The surface this antibody Fv covers is a stretch of beta strands and their connecting loops, with acidic, basic and hydrophobic side chains close together. It belongs to a DUF2283 domain-containing protein from Methanotrichaceae.

The target: MGAAEVEKVSALVPHLLTIPHKKIWVEYDEEADVLYVNFKRPSRADDSELTDDDIIIRREKGEVVGMTFLNVAKRFGTKNRA

The starting Fv: VH: QVQLVQSGAEVKKPGASVKVSCKASGYTFKTFFMNWMRQAPGQGLEWMGWINVGNGKTTYADKFQGRVTFTLDTSISTAYMELSRLRSDDTAVYYCARLNPYLYDPFGPPIWGQGTLVTVSS VL: DVVMTQSPLSLPVTLGQPASISCRSSQSLDPESPPGALHWYLQKPGQSPQLLIYEADRRASGVPDRFSGSGSGTDFTLKISRVEAEDVGVYYCMQTKERPFTFGQGTKLEIK

Co-folded model of the target and the binder:
């Protein structure tokens, strides 16, 4: 992991400290362009909501257990930030 | 009401191509995947691949790589599957389906088209 | 590719009796990440496939509670507690852990 990667990950830390979850799993499926964020493992949702911002909020017994971000590179991607 | 309506049955000769349409209604077309499956007579279901409607990227199962093309016309909420160099063993019912991984969650069922029979005979 | 193997391939059942269908995968389908990776479909004669069970053990909306799914890892089971005439058709398991998505060969359920 190079110095540039350390800097990018370090920039996430203030935001991670504000999230009310002590464990976070993140997986990016580049082929699908989907980012999975989970707060519980296993994450067994019994209810889901697709927001107007193309985010699937996953809940188990009313508690948020994950968020799935669709079309991430198109909306947040570094190719569009140059 | 969410639905997928496919084009009608086709009869083709070996070596030809076929293009099946799949028109979506009742949801925001640009944010979901469109999957394509087929089912040969007396056989099981086979996934051919998908297109990410949001960015146009395609994934093809290796068996179909080089012969199948998925395309979109987002102005009419329609997905297309084209299969070239047809052989007699391409005779099958072809399905489009909305099978986004998270649409298997409880907020909505997967939606399948009615199927399109493509018959390849000499 | 993940190979899905169903047994039995043909399942004649007496009305009102239980039925059980096995599905085995060539790789673990354990849900390390969402979504869950094993699903069951019923294809009734002349119809498109319809979802019965998703994520191994969750019934789709409108599916009667006589249908249940269980299993993890590589071994999964669909059970029908009391078979009814409307249950006739071909049952498929499907995995969505890895692309290409793959189906079992199908189990044809018939009334004796």
């Amino acid at each position: 992991m190079g110095a540039a990667e350390v800097e990018k990950v370090s920039a996430l830390v203030p935001h991670l400290l504000t999230i009310p979850h002590k464990k976070i799993w993140v997986e990016y499926d580049e082929e699908a362009d989907v980012l999975y964020v989970n707060f519980k493992r296993p994450s067994r949702a019994d209810d889901s909501e697709l927001t107007d911002d193309d985010i699937i909020i996953r809940r188990e017994k009313g508690e948020v257990v994950g968020m799935t971000f669709l079309n991430v590179a198109k909306r947040f991607g570094t190719k569009n930030r140059a | 009401q969410v639905q997928l309506v496919q084009s009608g049955a086709e009869v083709k000769k070996p070596g030809a191509s076929v293009k099946v349409s799949c028109k979506a209604s009742g949801y925001t077309f640009k944010t979901f995947f469109m999957n394509w499956m087929r089912q040969a007579p007396g056989q099981g279901l086979e996934w051919m691949g998908w297109i990410n409607v949001g960015n146009g990227k395609t994934t093809y199962a290796d068996k179909f790589q080089g012969r199948v093309t998925f395309t979109l016309d987002t102005s009419i909420s329609t997905a297309y599957m084209e299969l070239s160099r047809l052989r007699s063993d391409d005779t099958a019912v072809y399905y489009c389906a909305r099978l986004n991984p998270y649409l298997y969650d409880p907020f909505g069922p997967p939606i399948w088209g009615q199927g399109t029979l493509v018959t390849v005979s000499s | 590719d993940v190979v899905m193997t169903q047994s039995p391939l043909s399942l004649p059942v007496t009305l009102g009796q239980p039925a059980s269908i096995s599905c085995r995968s060539s790789q673990s389908l354990d849900p390390e990440s969402p979504p869950g990776a094993l699903h069951w479909y019923l294809q009734k004669p002349g119809q498109s496939p319809q979802l019965l069970i998703y994520e191994a053990d969750r019934r789709a909306s409108g599916v009667p509670d006589r249908f249940s799914g269980s299993g993890s890892g590589t071994d999964f089971t669909l059970k029908i507690s009391r078979v009814e005439a409307e249950d006739v058709g071909v049952y498929y398991c499907m995995q969505t852990k890895e692309r290409p998505f793959t189906f079992g060969q199908g189990t044809k359920l018939e009334i004796k």

All structures and binding effects here are computed, and none has been checked at the bench. Numbering is sequential along each chain. Binder residues are marked VH or VL, and the rest are the target's. Each round is compared with the working design, the best so far.

Problem: VL Gly36, in CDR-L1, has no lasting contact with the target. What does VL G36P do?

Solution: It is predicted to diminish binding, so the starting design stays. The proline makes no lasting contact either, but the pose shifts and VL Pro35 meets Arg44. These contacts don't explain the loss.

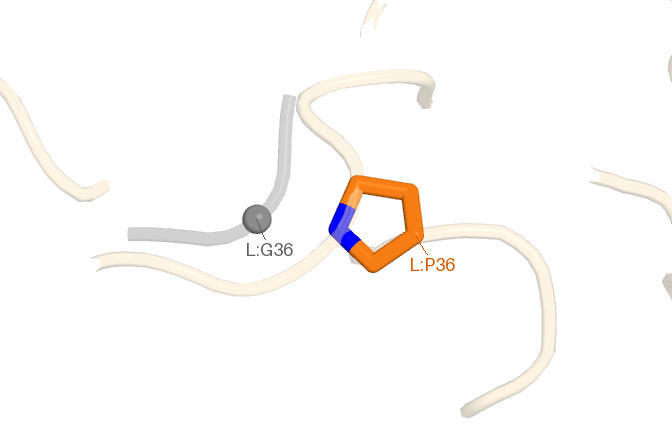
VL G36P, with the old residue gray and the new orange; target residues, blue in close-ups, are too distant to appear. Only one of the repeated predictions is pictured each time, with dashes for its possible hydrogen bonds; only those that persist from model to model count as bonds in the text.

Problem: VL Asp57, in CDR-L2, forms a salt bridge with Arg44. How does VL D57W fare?

Solution: It underperforms in silico and is dropped. No reliable pose emerges, so blaming the lost charge is only an inference.

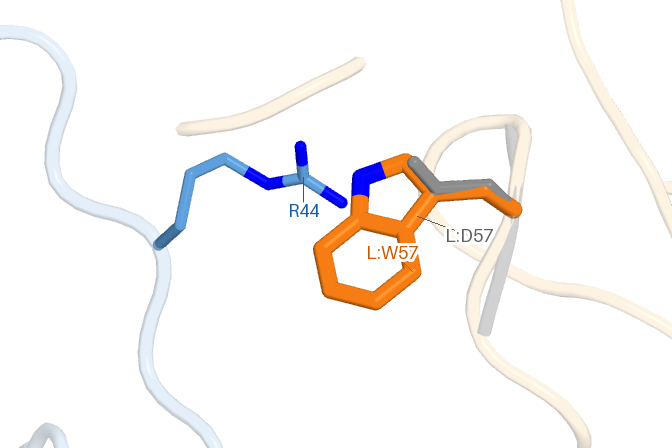
VL D57W overlaid on the earlier pose, beside Arg44.

Problem: VH Asn100 (CDR-H3), VL Gly36 and VL Glu98 (CDR-L3) all lack steady target contacts. What about VH N100G with VL G36P/E98K?

Solution: The trio is predicted to boost binding and becomes the working design. None of the new residues engages the target steadily, but the VH Phe107 backbone gains a hydrogen bond to Ser48. The effect may run through loop shape. VL G36P was disfavored alone, and no single mutation can take the credit.

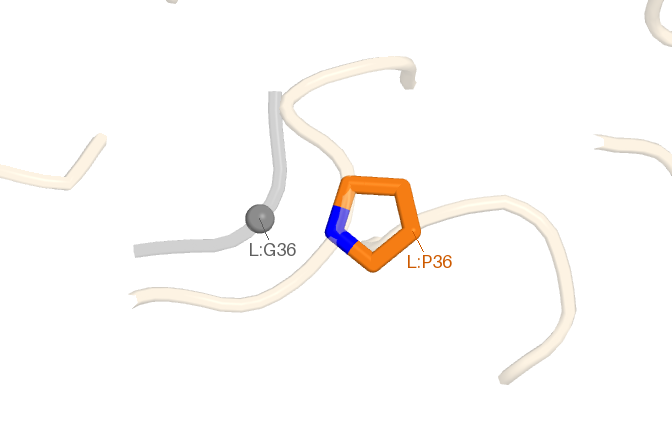
VL G36P, with the old binder overlaid on the new pose and no target residue in range.

Problem: VL Pro34, in CDR-L1, now has no steady partner. What follows from VL P34G?

Solution: The calculation favors it, and it joins the working design. Glycine grazes Asn38, Pro42 and Ser43, while VL Ser33 settles against Trp25, VH Thr31 against Leu70 and VH Phe32 against Ile56. A small, flexible residue may let the whole Fv seat differently.

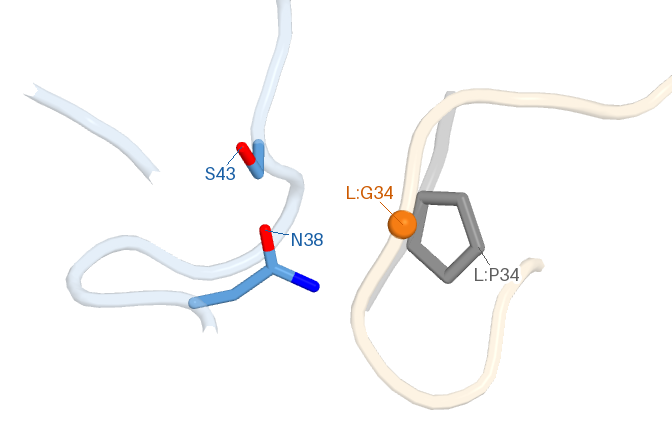
VL P34G near Asn38 and Ser43.

Problem: VL Glu55, in CDR-L2, holds Arg44 by a salt bridge and a backbone hydrogen bond. What happens with VL E55W?

Solution: It is predicted to destabilize the complex and is set aside. Tryptophan only brushes Ala45, and new VH contacts elsewhere apparently cannot replace the grip on Arg44.

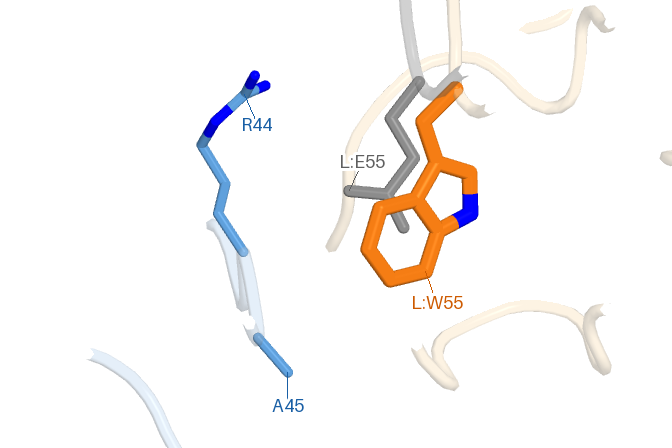
VL E55W with Arg44 and Ala45.

Problem: VH Asp105, in CDR-H3, hydrogen-bonds to Ser48. How does VH D105V compare?

Solution: It is disfavored by the calculation, so aspartate stays. Valine finds no lasting contact, suggesting that this spot needs a polar side chain.

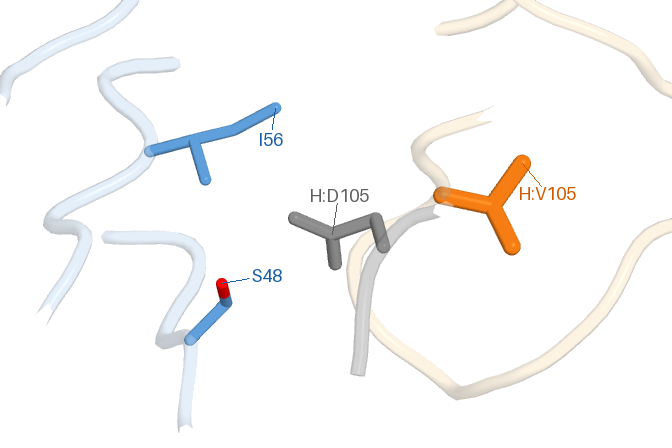
VH D105V with Ser48 and Ile56.

Problem: VH Phe33, in CDR-H1, rests against Ala32 and Val34. What does VH F33M change?

Solution: It is predicted to be harmless, but offers no gain and is not kept. Methionine touches only Ala32, and VL Arg58 loses its salt bridge to Glu60. Hydrophobic cover for Ala32 may be enough here.

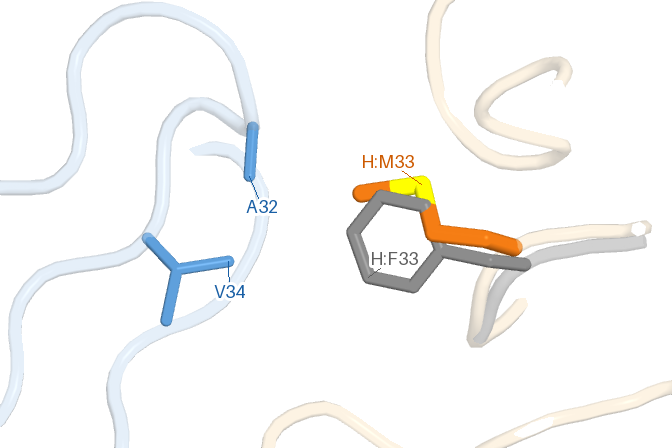
VH F33M with Ala32 and Val34.

Problem: VH Asn52, in CDR-H2, hydrogen-bonds to Asn71 and the Ala32 backbone. What about the similarly shaped VH N52D?

Solution: The swap is predicted to be harmful and is discarded. Aspartate scarcely reaches either partner, probably because it lacks the amide that lets asparagine donate hydrogen bonds.

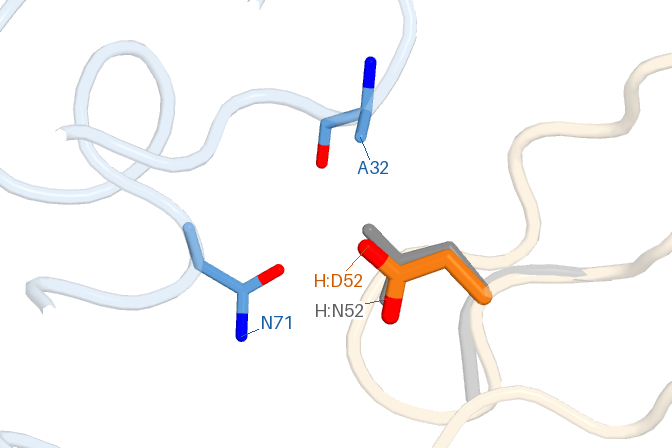
VH N52D with Ala32 and Asn71.

Problem: VH Thr59 touches Glu31. VH Pro101 lies against Tyr36, Ile56 and Thr68, its backbone hydrogen-bonded to Tyr36. VL Arg58 leans on the like-charged Arg44, hydrogen-bonds to the Ala45 backbone and pairs with Glu60. How does VH T59A/P101I with VL R58G do?

Solution: It underperforms badly in silico and is dropped. Alanine still touches Glu31, isoleucine meets Tyr36 and Leu70 without the hydrogen bond, and glycine has no steady contact. The losses at VH 101 and VL 58 could both contribute.

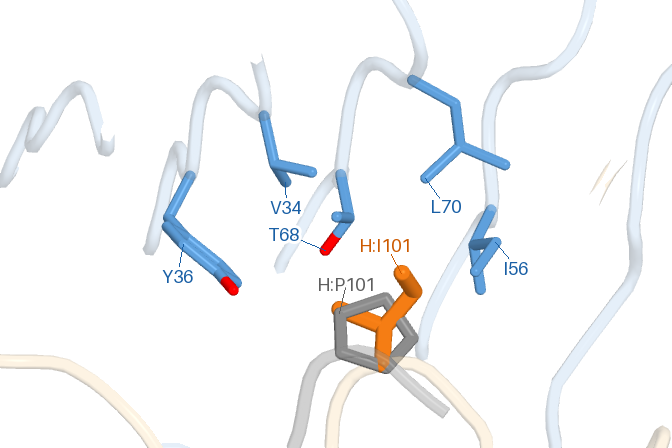
VH P101I with Val34, Tyr36, Ile56, Thr68 and Leu70.

Problem: VH Phe32 contacts Ile56, VH Thr59 contacts Glu31, and VH Pro106 lies along Ala45 through Ser48. What comes of VH F32Y/T59W/P106Y?

Solution: The set is predicted to diminish binding and is not adopted. VH Tyr32 meets Leu70, VH Trp59 hydrogen-bonds to Glu31, and VH Tyr106 covers Ser48 through Leu50 plus Ile56. VH Pro101 loses its hydrogen bond and part of its packing, so the larger rings may displace CDR-H3.

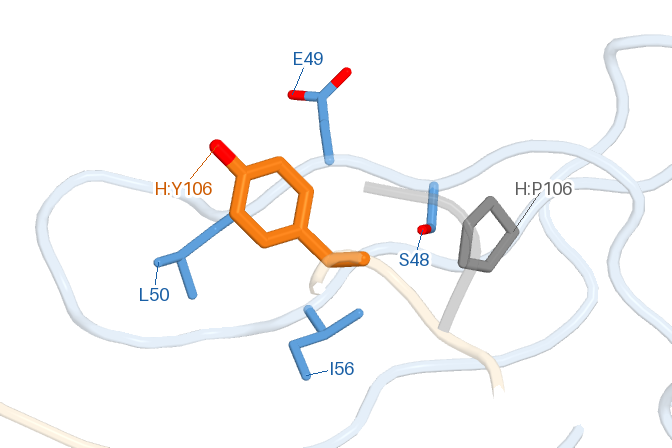
VH P106Y with Ser48, Glu49, Leu50 and Ile56, the old binder overlaid on the new pose.

Problem: VL Gly34 skims Asn38, Pro42 and Ser43. What is the effect of VL G34Y?

Solution: The calculation disfavors it, and glycine remains. Tyrosine hydrogen-bonds to Asn38 and presses against the target's Tyr36, Ser43 and Arg58, but CDR-H1 lets go of Asp54, Ile56 and Leu70. As with proline, anything gained locally may come at the expense of overall fit.

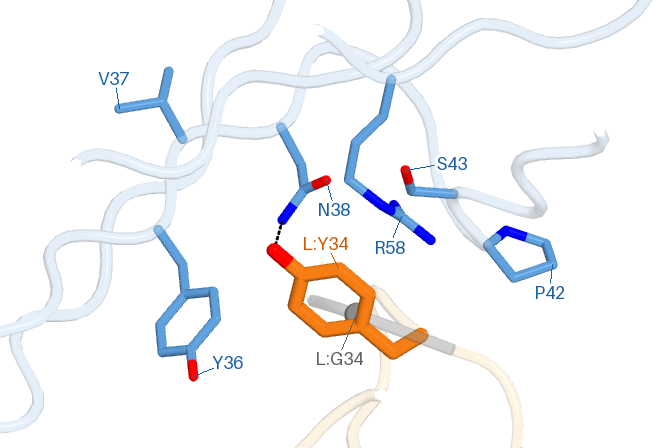
VL G34Y with the target's Tyr36, Asn38, Ser43 and Arg58.

Problem: VH D105E lengthens the acid that hydrogen-bonds to Ser48. Does that matter?

Solution: It comes out about even in silico, leaving the working design unchanged. Glutamate rests on Ser48 and forms a salt bridge with target Arg58. Given the valine result, an acid of either length seems to suit.

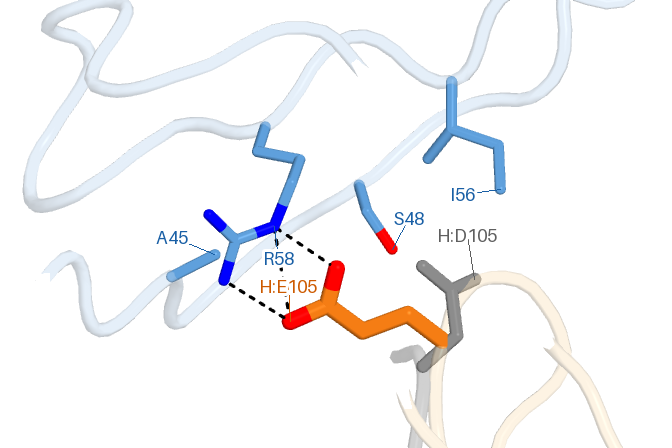
VH D105E with the target's Ala45, Ser48, Ile56 and Arg58.

Problem: VH Thr59 touches Glu31. VH Tyr102 sits against the target's Tyr36 and Arg58 and hydrogen-bonds to Asn38. VH Phe107 covers Ser48 through Leu50 and Ile56, with a backbone hydrogen bond to Ser48. What about VH T59N/Y102W/F107R?

Solution: This is predicted to destabilize the complex severely and is discarded. Asparagine hydrogen-bonds to Glu31, tryptophan keeps the packing but loses Asn38, and arginine merely grazes Ser48. A charge may fit that partly hydrophobic patch poorly, though its effect is not isolated.

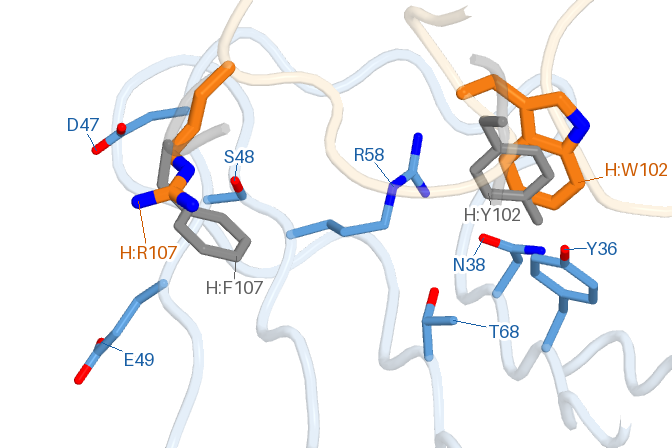
VH Y102W/F107R with the target's Tyr36, Asn38, Ser48 and Arg58.

Problem: VH Thr31 touches Leu70, while VH Pro106 and VH Phe107 together line Ala45 through Leu50 and Ile56. How does VH T31Y/P106V/F107V fare?

Solution: The calculation sees little difference, and the set is not kept. Tyrosine reaches Leu50 and Asp54, VH Val106 meets Asp47, and VH Val107 retains Leu50 and the backbone bond to Ser48. Gains and losses may cancel.

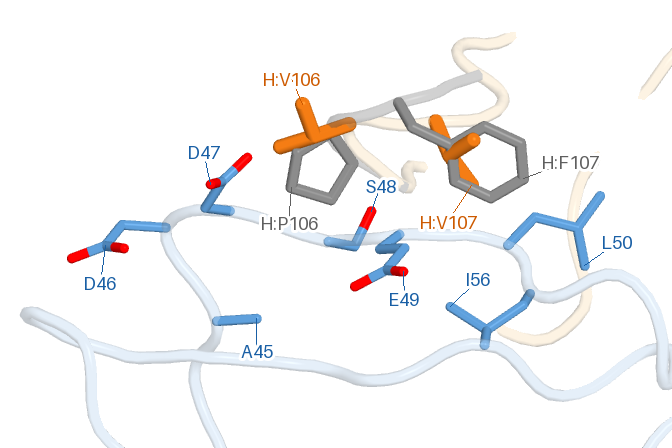
VH P106V/F107V beside Ala45 through Leu50 and Ile56.

Problem: VL Arg99, in CDR-L3, forms salt bridges with Asp29 and Glu31. What does VL R99G do?

Solution: It is predicted to diminish binding sharply, so arginine stays. Glycine has no lasting contact, and VH Thr59 also slips off Glu31. This acidic patch appears to need a positive partner.

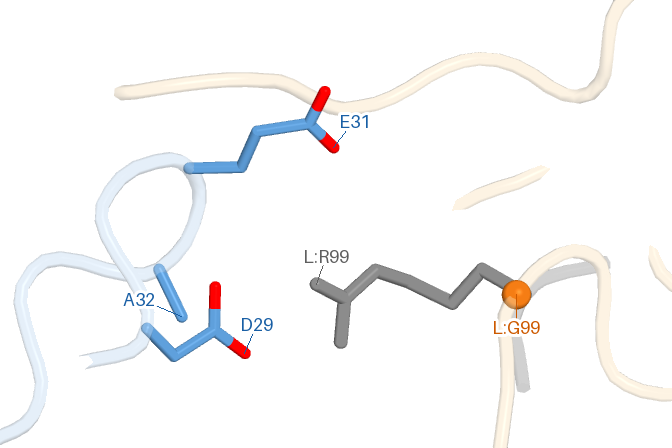
VL R99G with Asp29, Glu31 and Ala32.

Problem: VL Arg58 lies against the positive Arg44 while bonding to Glu60 and the Ala45 backbone. How does VL R58P turn out?

Solution: It is strongly disfavored by the calculation and dropped. Proline just brushes Arg44. Arginine's polar bonds probably outweigh any repulsion, and proline may also strain the loop.

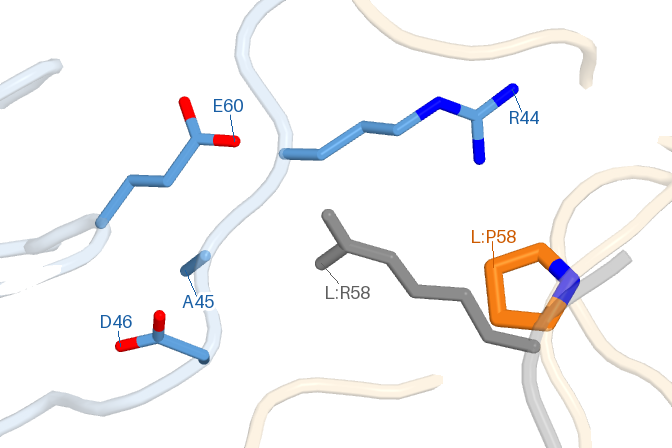
VL R58P with Arg44, Ala45, Asp46 and Glu60.

Problem: VH Gly54 grazes Asn71, VH Tyr102 engages the target's Tyr36, Asn38 and Arg58, and VL Pro36 now rests on Arg44. What results from VH G54N/Y102E with VL P36N?

Solution: The combination is predicted to be very harmful and is set aside. VH Asn54 meets Asn71, glutamate pairs with target Arg58, and VL Asn36 loses Arg44. The new salt bridge may not repay the lost ring packing, but blame cannot be assigned to one mutation.

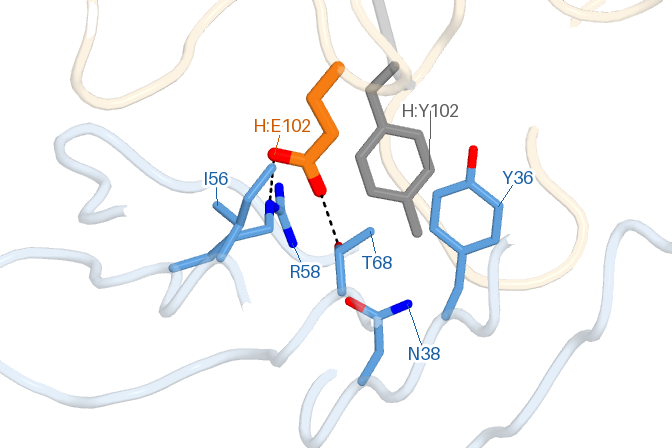
VH Y102E with the target's Tyr36, Asn38 and Arg58.

Problem: VL Glu55 grips Arg44 through both side chain and backbone. What about VL E55A?

Solution: It underperforms in silico by a wide margin and is not kept. Alanine has no steady contact, although VL Glu32 gains a salt bridge to Arg41. With large and small neutral replacements both disfavored, charge is the likely requirement.

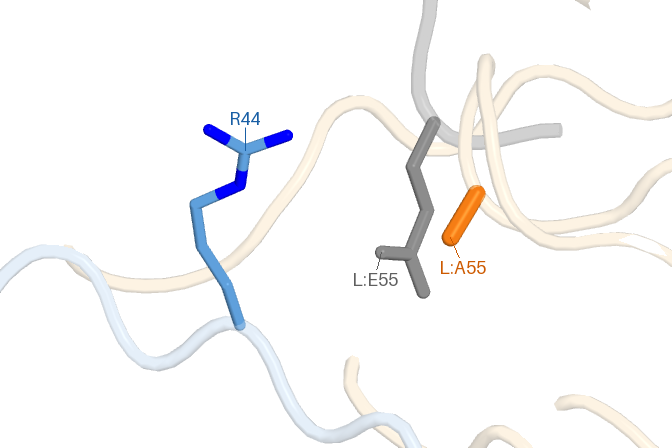
VL E55A beside Arg44.

The best design is the one from round four, carrying VH N100G and VL P34G/G36P/E98K. It far outperforms the start in silico.

Its sequence: VH: QVQLVQSGAEVKKPGASVKVSCKASGYTFKTFFMNWMRQAPGQGLEWMGWINVGNGKTTYADKFQGRVTFTLDTSISTAYMELSRLRSDDTAVYYCARLGPYLYDPFGPPIWGQGTLVTVSS VL: DVVMTQSPLSLPVTLGQPASISCRSSQSLDPESGPPALHWYLQKPGQSPQLLIYEADRRASGVPDRFSGSGSGTDFTLKISRVEAEDVGVYYCMQTKKRPFTFGQGTKLEIK

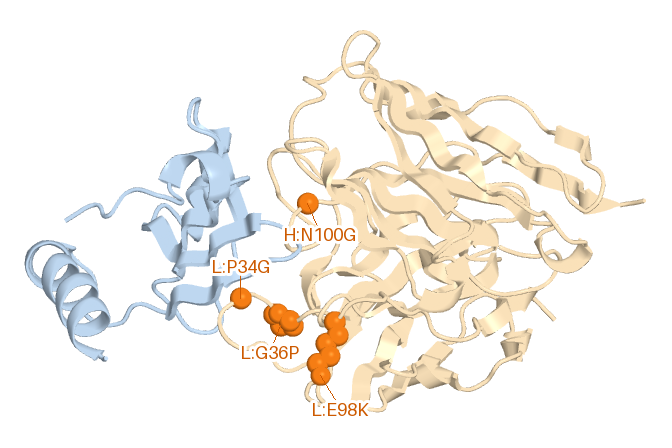
The final complex, with the target pale blue, the binder pale orange and side chains that differ from the start as orange spheres.

So what does this target want? The predictions favor matched charges from VL: acids at 55 and 57 for Arg44, arginine at 58 for Glu60 and the Ala45 backbone, and arginine at 99 for Asp29 and Glu31. From VH, they favor an amide at 52, phenylalanine or methionine at 33, and an acid at 105. Combined mutations suggest, less firmly, keeping VH Pro101 and VH Tyr102 against Tyr36 and a hydrophobic residue at VH 107 near Leu50. At VL 34, glycine is favored over proline and tyrosine. The calculations argue against neutralizing those charged residues, removing the hydrogen-bond donor at VH 52, or adding bulk that wins local contacts while loosening others.